Q: The target is a DUF4272 domain-containing protein from Halopseudomonas gallaeciensis.

Target sequence: MEQEDDFELKPRDSAATSQRVLALLAVIGRVHEDPPERVTSWVRENSIAKYFSNEESKYFFKTEITFQEKQNFSWRAESVVSLIWALGGLEEFPNLDEQFDIYATELVVRAINDPEKFLLNARLRPFEEIEEKESDMHHQHWKIRDAQLFQKTMPDELDPGIVYERRYALSWLVGYGECWDDVPTDT

Starting minibinder: MEIFKELLEKIKRIAKEVMEDEEYSENQEEVYEEVKKKLEEEGFPQPDDFFYFAIMYYYWRYKYGGV

Here is the predicted structure of the unmutated complex.
């Protein structure tokens, strides 16, 4: 059969990226709130639910979330780091050995307080910068996997959870996966 | 911004103080309201959505992970 191009890379644009940030902020907020009254109201008032992935929608609207779900979705803050960097909200990409406080970011303040204006004003960095960062993060993830597979000393400057989440978001942004839930992570 | 960083440091400090008070530690809404009140007393009347998200994050981090 012919050479396969069915999964052509379709880089996400500024609108998709900003929508993705809003969805992630909502699912992260759901981790922290019990009961989830105010985050749910914020989602409804700003029509955020249409930006959820299928897995996020299932998670967000559950009556009770498990400890495992809280752990998994709490790490999404590191995915947000990549996206807000790509949107110009961070001058430099943060170090890979320490979790970043996304709430210490003016862009996140704007996203939460005025989602409509955040969506309107969203502008990605030049794609070449984003593509280069994704390639770099892919390489950092390989270092971690290499250390794990061959029982080498884990590099001190790399946190496996941070690298995974930040690569995930960048890979999504440059076009991997048909949707957020489908980003390949084993390459 | 210098003023944004000042606000964030106050939120962190006050949230820690409130969480250390056993009376509030089991009720997120009471923590939120007390942090809001203390910030207003220090001249930061910021009852917005970001304020809520940030306080709940710091509450969770203090309770489950440390800040």
């Amino acid at each position: 059969m012919e050479q396969e191009d069915d999964f052509e890379l379709k880089p996400r644009d500024s609108a998709a990226t900003s929508q993705r940030v809003l969805a992630l902020l909502a699912v992260i907020g759901r981790v922290h709130e019990d009961p989830p009254e105010r985050v749910t109201s914020w989602v409804r008032e700003n029509s955020i639910a249409k930006y959820f992935s299928n897995e996020e929608s299932k998670y967000f609207f559950k009556t009770e979330i498990t400890f495992q779900e809280k752990q998994n979705f709490s790490w999404r803050a590191e995915s947000v780091v990549s996206l807000i960097w790509a949107l110009g909200g961070l001058e430099e990409f943060p170090n890979l050995d320490e979790q970043f406080d996304i709430y210490a970011t003016e862009l996140v303040v704007r996203a939460i307080n005025d989602p409509e204006k955040f969506l309107l004003n969203a502008r990605l960095r030049p794609f070449e910068e984003i593509e280069e960062k994704e390639s770099d993060m892919h390489h950092q993830h390989w270092k971690i996997r290499d250390a794990q597979l061959f029982q080498k000393t884990m590099p001190d400057e790399l946190d496996p959870g941070i690298v995974y989440e930040r690569r995930y978001a960048l890979s999504w942004l440059v076009g991997y996966g048909e949707c957020w839930d489908d980003v390949p992570t084993d390459t | 911004m210098e003023i944004f960083k000042e606000l964030l440091e106050k939120i962190k400090r006050i949230a820690k103080e409130v969480m250390e008070d056993e009376e509030y530690s089991e009720n997120q809404e009471e923590v939120y309201e007390e942090v809001k009140k203390k910030l207003e007393e220090e001249g930061f009347p910021q009852p917005d959505d970001f304020f809520y998200f940030a306080i709940m994050y710091y509450y969770w981090r203090y309770k489950y992970g440390g800040v």

A: All structures and binding outcomes discussed here are computed predictions, not measurements.

Q: The first mutant has F4I and Y32H. Binder Phe4, in helix 1, rests on target Ala104, Thr105 and Val109, and Tyr32, in helix 3, on target Arg38. Does the pair favour binding or disfavour it?

A: It is predicted to disfavour it. Ile4 meets target Glu106 instead, His32 makes no lasting contact, and binder Glu29 and Glu33 lose their salt bridges to target Arg38. Either substitution could be responsible.

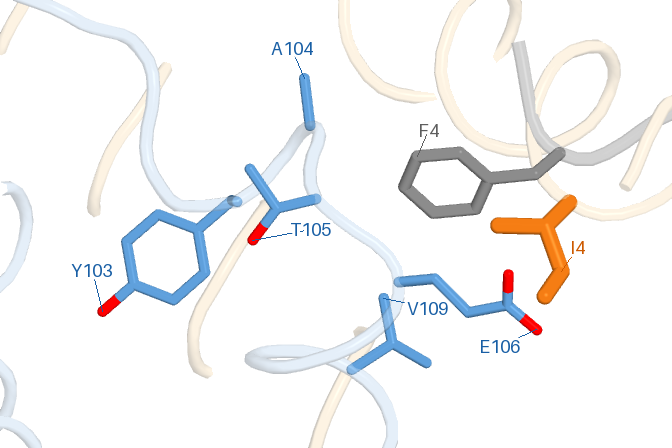
F4I is shown near target Ala104, Glu106 and Val109, with the old side chain gray, the new one orange and target residues blue. The close-ups each come from a single predicted structure, whose polar contacts are dashed; the text counts only contacts that most of the models share.

Q: Binder Glu29 pairs with target Arg38. In helix 4, Phe50 and Phe53 cover a patch including target Trp42, Tyr103 and Ile112. Do E29L, F50L and F53W make this binder stickier?

A: No, far less sticky in the prediction, with no reliable bound arrangement. Tryptophan may be too bulky for that patch, though its effect isn't isolated.

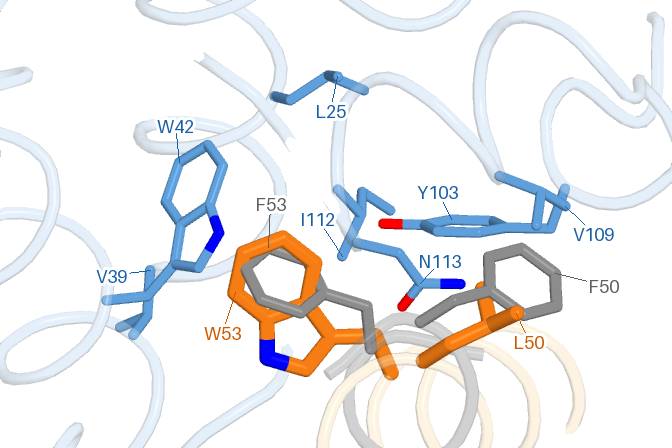
F53W and F50L are shown with target Trp42, Tyr103 and Ile112.

Q: Also in helix 4, Tyr57 lies against target His32 and Tyr103, while Tyr58 hydrogen-bonds to target Asp101. What's the binding outcome of Y57L with Y58F?

A: A large predicted reduction, leaving the binder's placement uncertain. Phenylalanine lacks the hydroxyl for bonding to Asp101, which may contribute.

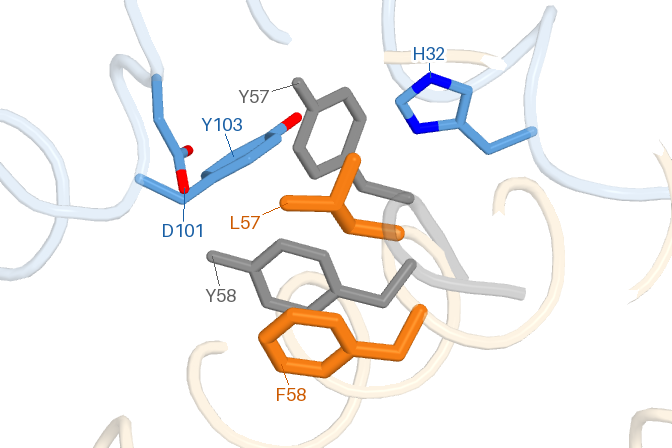
Y57L and Y58F appear with target His32, Asp101 and Tyr103.

Q: Binder Asp49, in helix 4, touches target Trp42 and bonds through its backbone to target Asn113. Does D49S, together with Y57R, favour binding or disfavour it?

A: It disfavours modelled binding. Arg57 keeps the tyrosine's partners and adds a salt bridge to target Asp101, but Ser49 only grazes the target, and binder Tyr58 stops leaning on Asp101. Those losses seem to outweigh the new charge pair.

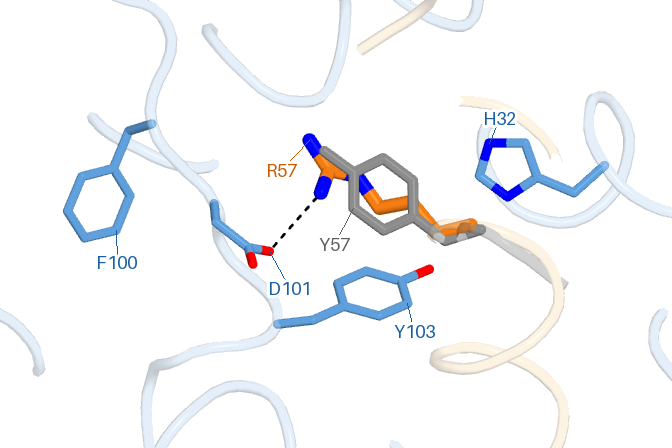
Y57R is shown with target His32, Asp101 and Tyr103.

Q: In helix 1, Leu8 touches target Ala104 and Lys12 pairs with target Asp101. In helix 3, Gln28 bonds to the backbone of target His32 and Asp34. Do L8Y, K12N and Q28I make the binder stickier?

A: No, it is predicted to be less sticky. Tyr8 gains a hydrogen bond to Asp101, but Asn12 and Ile28 hardly reach the target. Giving up the salt bridge and backbone bonds probably costs more than the tyrosine returns.

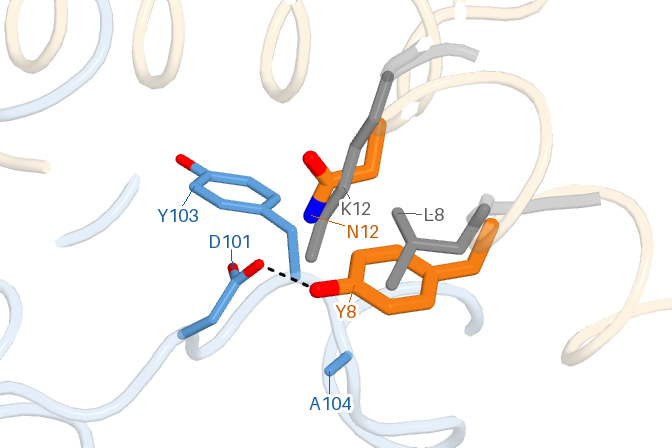
L8Y and K12N appear with target Asp101, Tyr103 and Ala104.

Q: What's the binding outcome of F4L with Y58F, changing the binder's contacts around target Val109 and Asp101?

A: A large computed reduction, with no dependable docking. Both mutants containing Y58F fare badly, which hints that the hydroxyl matters, although neither tests it alone.

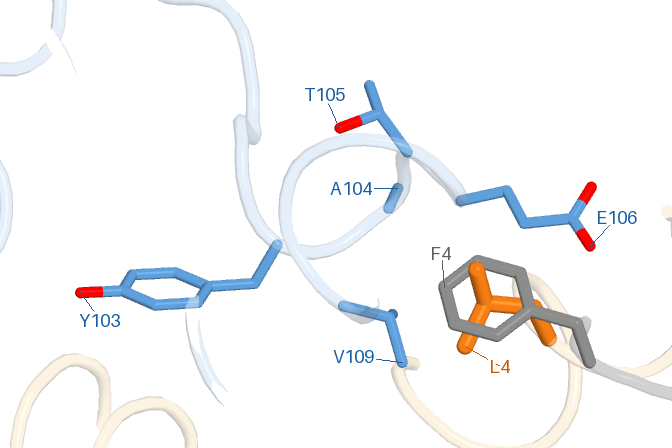
F4L is shown with target Ala104, Thr105 and Val109.

Q: Do F4K and D49L, replacing the ring on target Val109 and the acid on target Trp42, favour binding or disfavour it?

A: Neither, the prediction suggests. Leu49 lies against target Arg38, Trp42 and Ile112, while Lys4 finds no stable partner and binder Asp48 lets go of target Asn113. The added nonpolar contact may offset the losses.

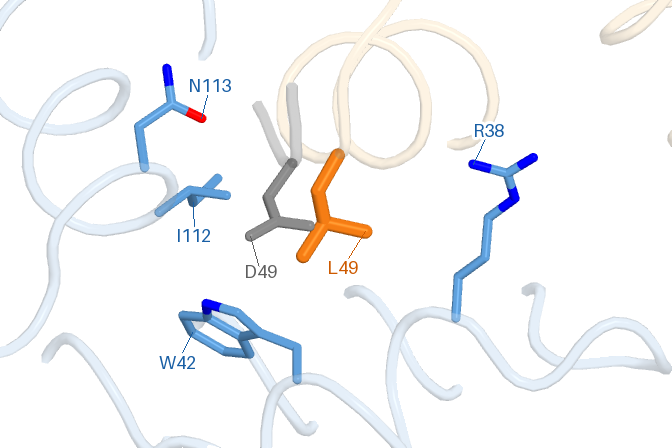
D49L appears with target Arg38, Trp42 and Ile112.

Q: Binder Asp48, in a loop, hydrogen-bonds to target Asn113, and Phe53 nestles among target Gly29, Val39, Trp42, Tyr103 and Ile112. Do D48S and F53L make the binder stickier?

A: No, far less sticky as modelled, and no convincing complex emerges. Leucine may underfill the ring's space, and serine may be too short to replace the aspartate.

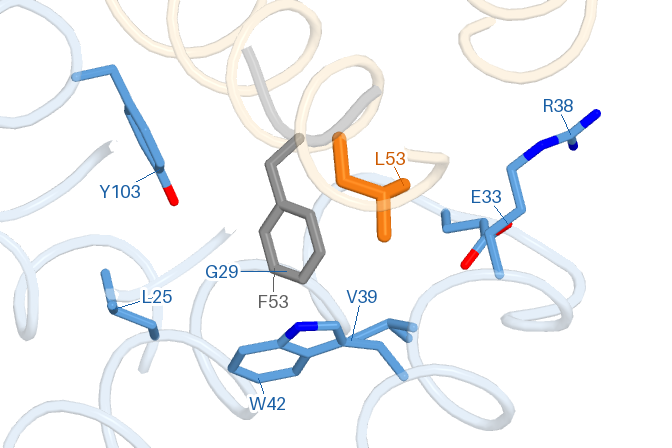
F53L is shown with target Val39, Trp42 and Tyr103.

Q: Binder Leu8 touches target Ala104, and Phe50 covers target Tyr103, Val109 and Ile112. What's the binding outcome of L8V with F50L?

A: A predicted reduction. Val8 still reaches Ala104, but Leu50 misses Tyr103. Binder positions 48 and 50 lose their hydrogen bonds to target Asn113, and Asp49 leaves target Trp42, suggesting that this stretch sits less snugly.

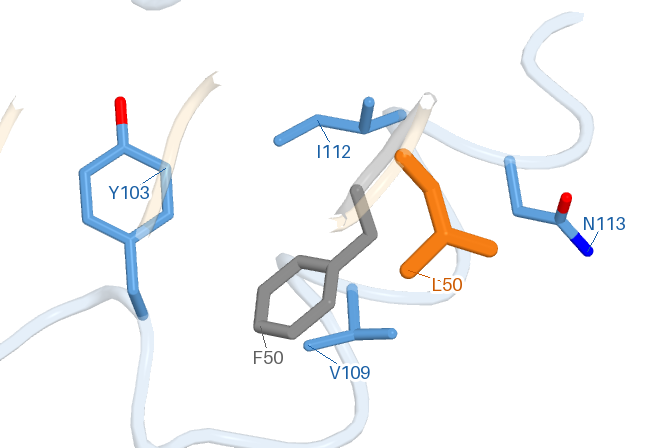
F50L appears with target Tyr103, Val109 and Asn113.

Q: Do D49A and F53Y, both at binder positions touching target Trp42, favour binding or disfavour it?

A: They are predicted to disfavour it. Ala49 keeps the backbone bond to target Asn113 but loses Trp42, while Tyr53 retains the phenylalanine's neighbours. The cost could come from that lost contact or from putting a hydroxyl in largely nonpolar surroundings.

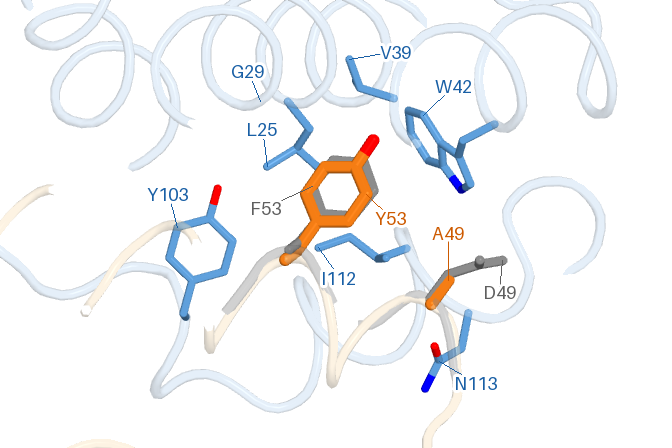
F53Y and D49A are shown with target Val39, Trp42 and Asn113.

Q: Binder Phe4 and Phe50 both touch target Val109, and Glu29 pairs with target Arg38. Do F4Y, E29R and F50V make the binder stickier?

A: No, about equally sticky by prediction. Arg29 has no regular partner and Val50 loses target Tyr103. However, Tyr4 hydrogen-bonds to target Asn113 and binder Asp49 now pairs with Arg38, so new polar contacts may compensate.

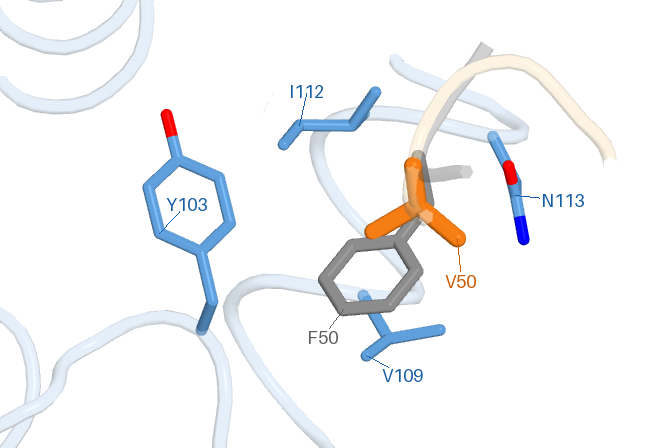
F50V appears with target Tyr103, Val109 and Ile112.

Q: Binder Trp60, in helix 4, rests on target Val31 and His32. What's the binding outcome of W60Y, combined with F4V beside target Val109?

A: A predicted improvement, making this the best design so far, and both substitutions carry forward. Tyr60 keeps the same partners, Val4 meets target Glu106, and binder Leu8 gains target Thr105 and Val109. Target Arg38 trades its salt bridges for a hydrogen bond with binder Tyr32. The smaller side chains may let the helices settle differently, but neither can take the credit alone.

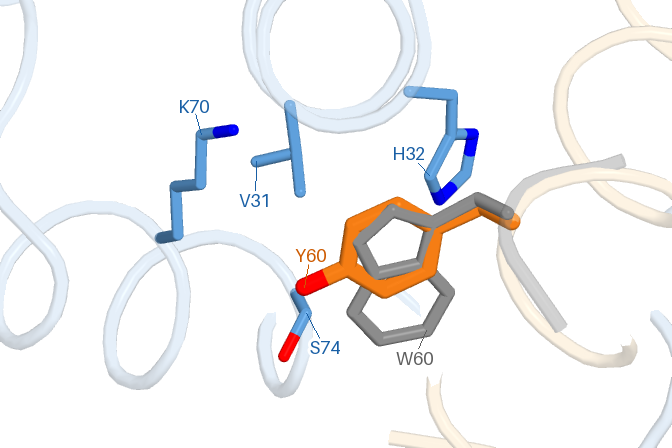
W60Y is shown with target Val31, His32 and Lys70.

Q: In that design, Lys12 pairs with target Asp101, Tyr57 touches target His32 and Tyr103, and Tyr59, in helix 4, has no consistent target contact. Do K12R, Y57Q and Y59R favour binding or disfavour it?

A: They favour predicted binding, and all three join the best design so far. Arg12 and Gln57 keep their predecessors' partners, and Arg59 stays off the target. Binder Val4 gains target Ala104 and Val109, while Leu8 shifts to target Tyr103. Helix 1 may fit better, but the contacts don't clearly explain the gain.

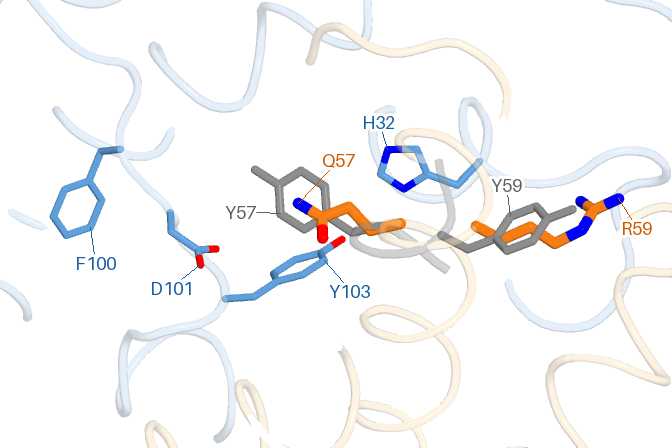
Y57Q and Y59R appear with target His32, Asp101 and Tyr103.

Q: Binder Gln28 now bonds to the backbone of target Asp34 and Pro35, while binder Lys38, also in helix 3, has no lasting target contact. Do Q28K and K38R make it stickier?

A: No, less sticky in the model. Lys28 gains a salt bridge to target Glu37 but drops the Asp34 bond, and the new arginine finds no partner. Binder Glu33 also loses its salt bridge. Glutamine, able to both donate and accept hydrogen bonds, may suit this target loop better.

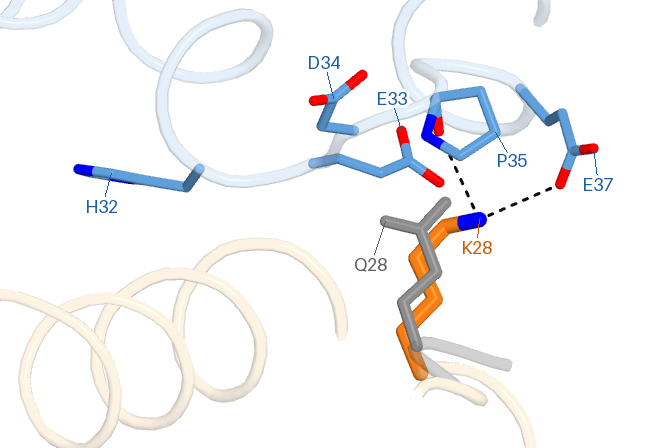
Q28K is shown with target Asp34, Pro35 and Glu37.

Q: Binder Glu33, in helix 3, pairs with target Arg38. In helix 4, Asp49 touches target Trp42 and Met56 just brushes target His32. What's the binding outcome of E33D, D49H and M56Y?

A: A large predicted reduction. The binder has no trustworthy placement, so contacts cannot explain it. A shorter acid and two added rings could each disturb the fit.

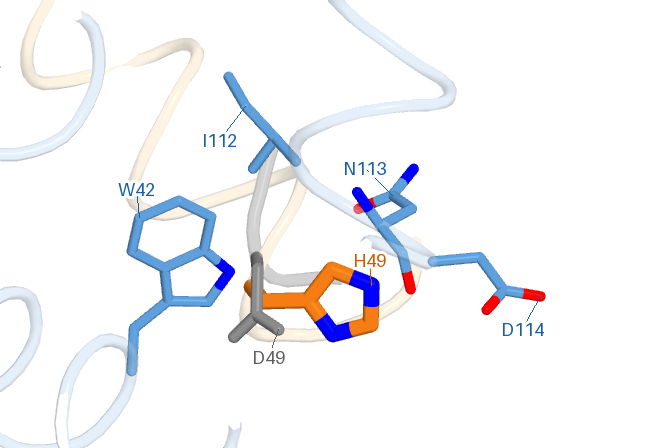
D49H, overlaid on the earlier design's pose, appears with target Trp42, Ile112 and Asn113.

Q: Do R12K, E33M and M56Y, at the binder positions facing target Asp101, Arg38 and His32 respectively, favour binding or disfavour it?

A: They strongly disfavour computed binding. Lys12 keeps its salt bridge, but Met33 scarcely reaches Arg38. Tyr56 presses against target His32, Glu33 and Arg38, while binder Tyr52 loses its hydrogen bond and packing with target Glu33. The new ring may be displacing a useful neighbour.

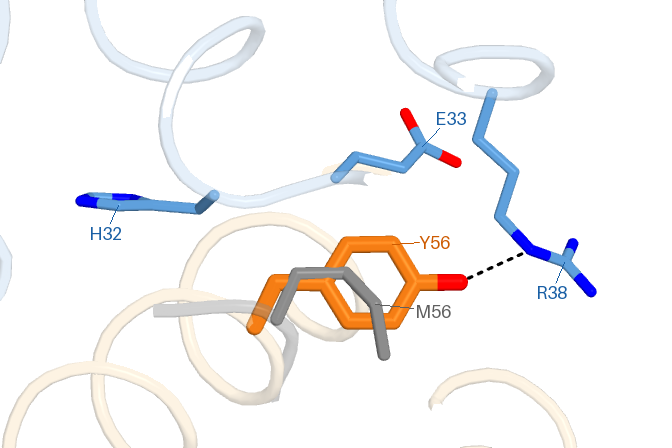
M56Y is shown with target His32, Glu33 and Arg38.

Q: Do E33Y and D48Y, replacing the binder acids that engage target Arg38 and Asn113, make it stickier?

A: No, it is expected to be far less sticky. Tyr33 offers Arg38 a hydrogen bond in place of a salt bridge, Tyr48 only skims Asn113, and binder Glu29 comes close to the like-charged target Glu33. Other mutants lose these acids' contacts without harm, so bulk or repulsion may also matter.

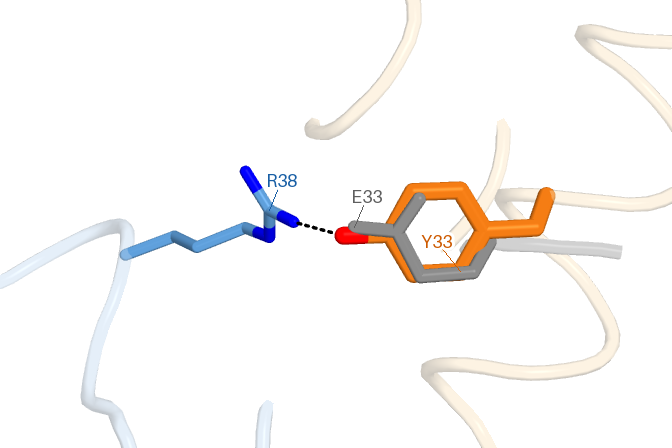
E33Y appears with target Arg38.

Q: Which design comes out best overall?

A: The one carrying F4V, K12R, Y57Q, Y59R and W60Y, which is predicted to bind far better than the start, with a confidently modelled interface.

Its sequence is: MEIVKELLEKIRRIAKEVMEDEEYSENQEEVYEEVKKKLEEEGFPQPDDFFYFAIMQYRYRYKYGGV

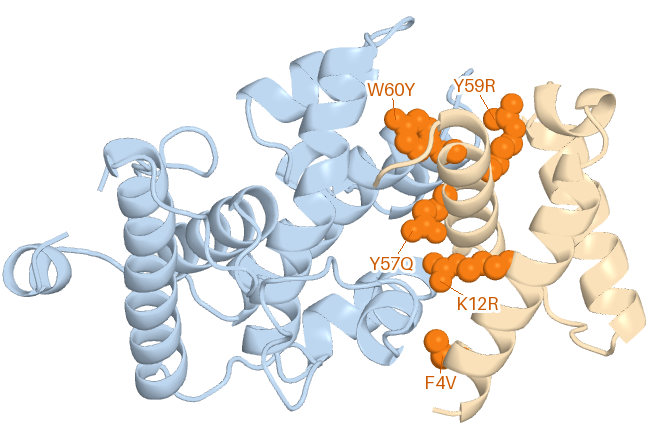
The whole final complex shows the target in pale blue and the binder in pale orange, with side chains that differ from the start as orange spheres.

Q: What does this target want from a binder?

A: The predictions favour a nonpolar centre on helix 4, with Phe50 and Phe53 covering the target patch around Val39, Trp42, Tyr103, Val109 and Ile112. Binder Val4 and Leu8 extend that cover, and Gln57 and Tyr60 both meet target His32.

Around it, they favour matched polar groups: a positive residue at binder position 12 for target Asp101, Gln28 for the target's loop backbone, Glu33 for target Arg38, Asp48 for target Asn113, and Tyr52 for target Glu33.

They argue against replacing binder Phe53, Glu33 or Asp48, removing the Tyr58 hydroxyl, or putting tyrosine at position 56. Every mutant combines substitutions, so these preferences for single positions remain inferences.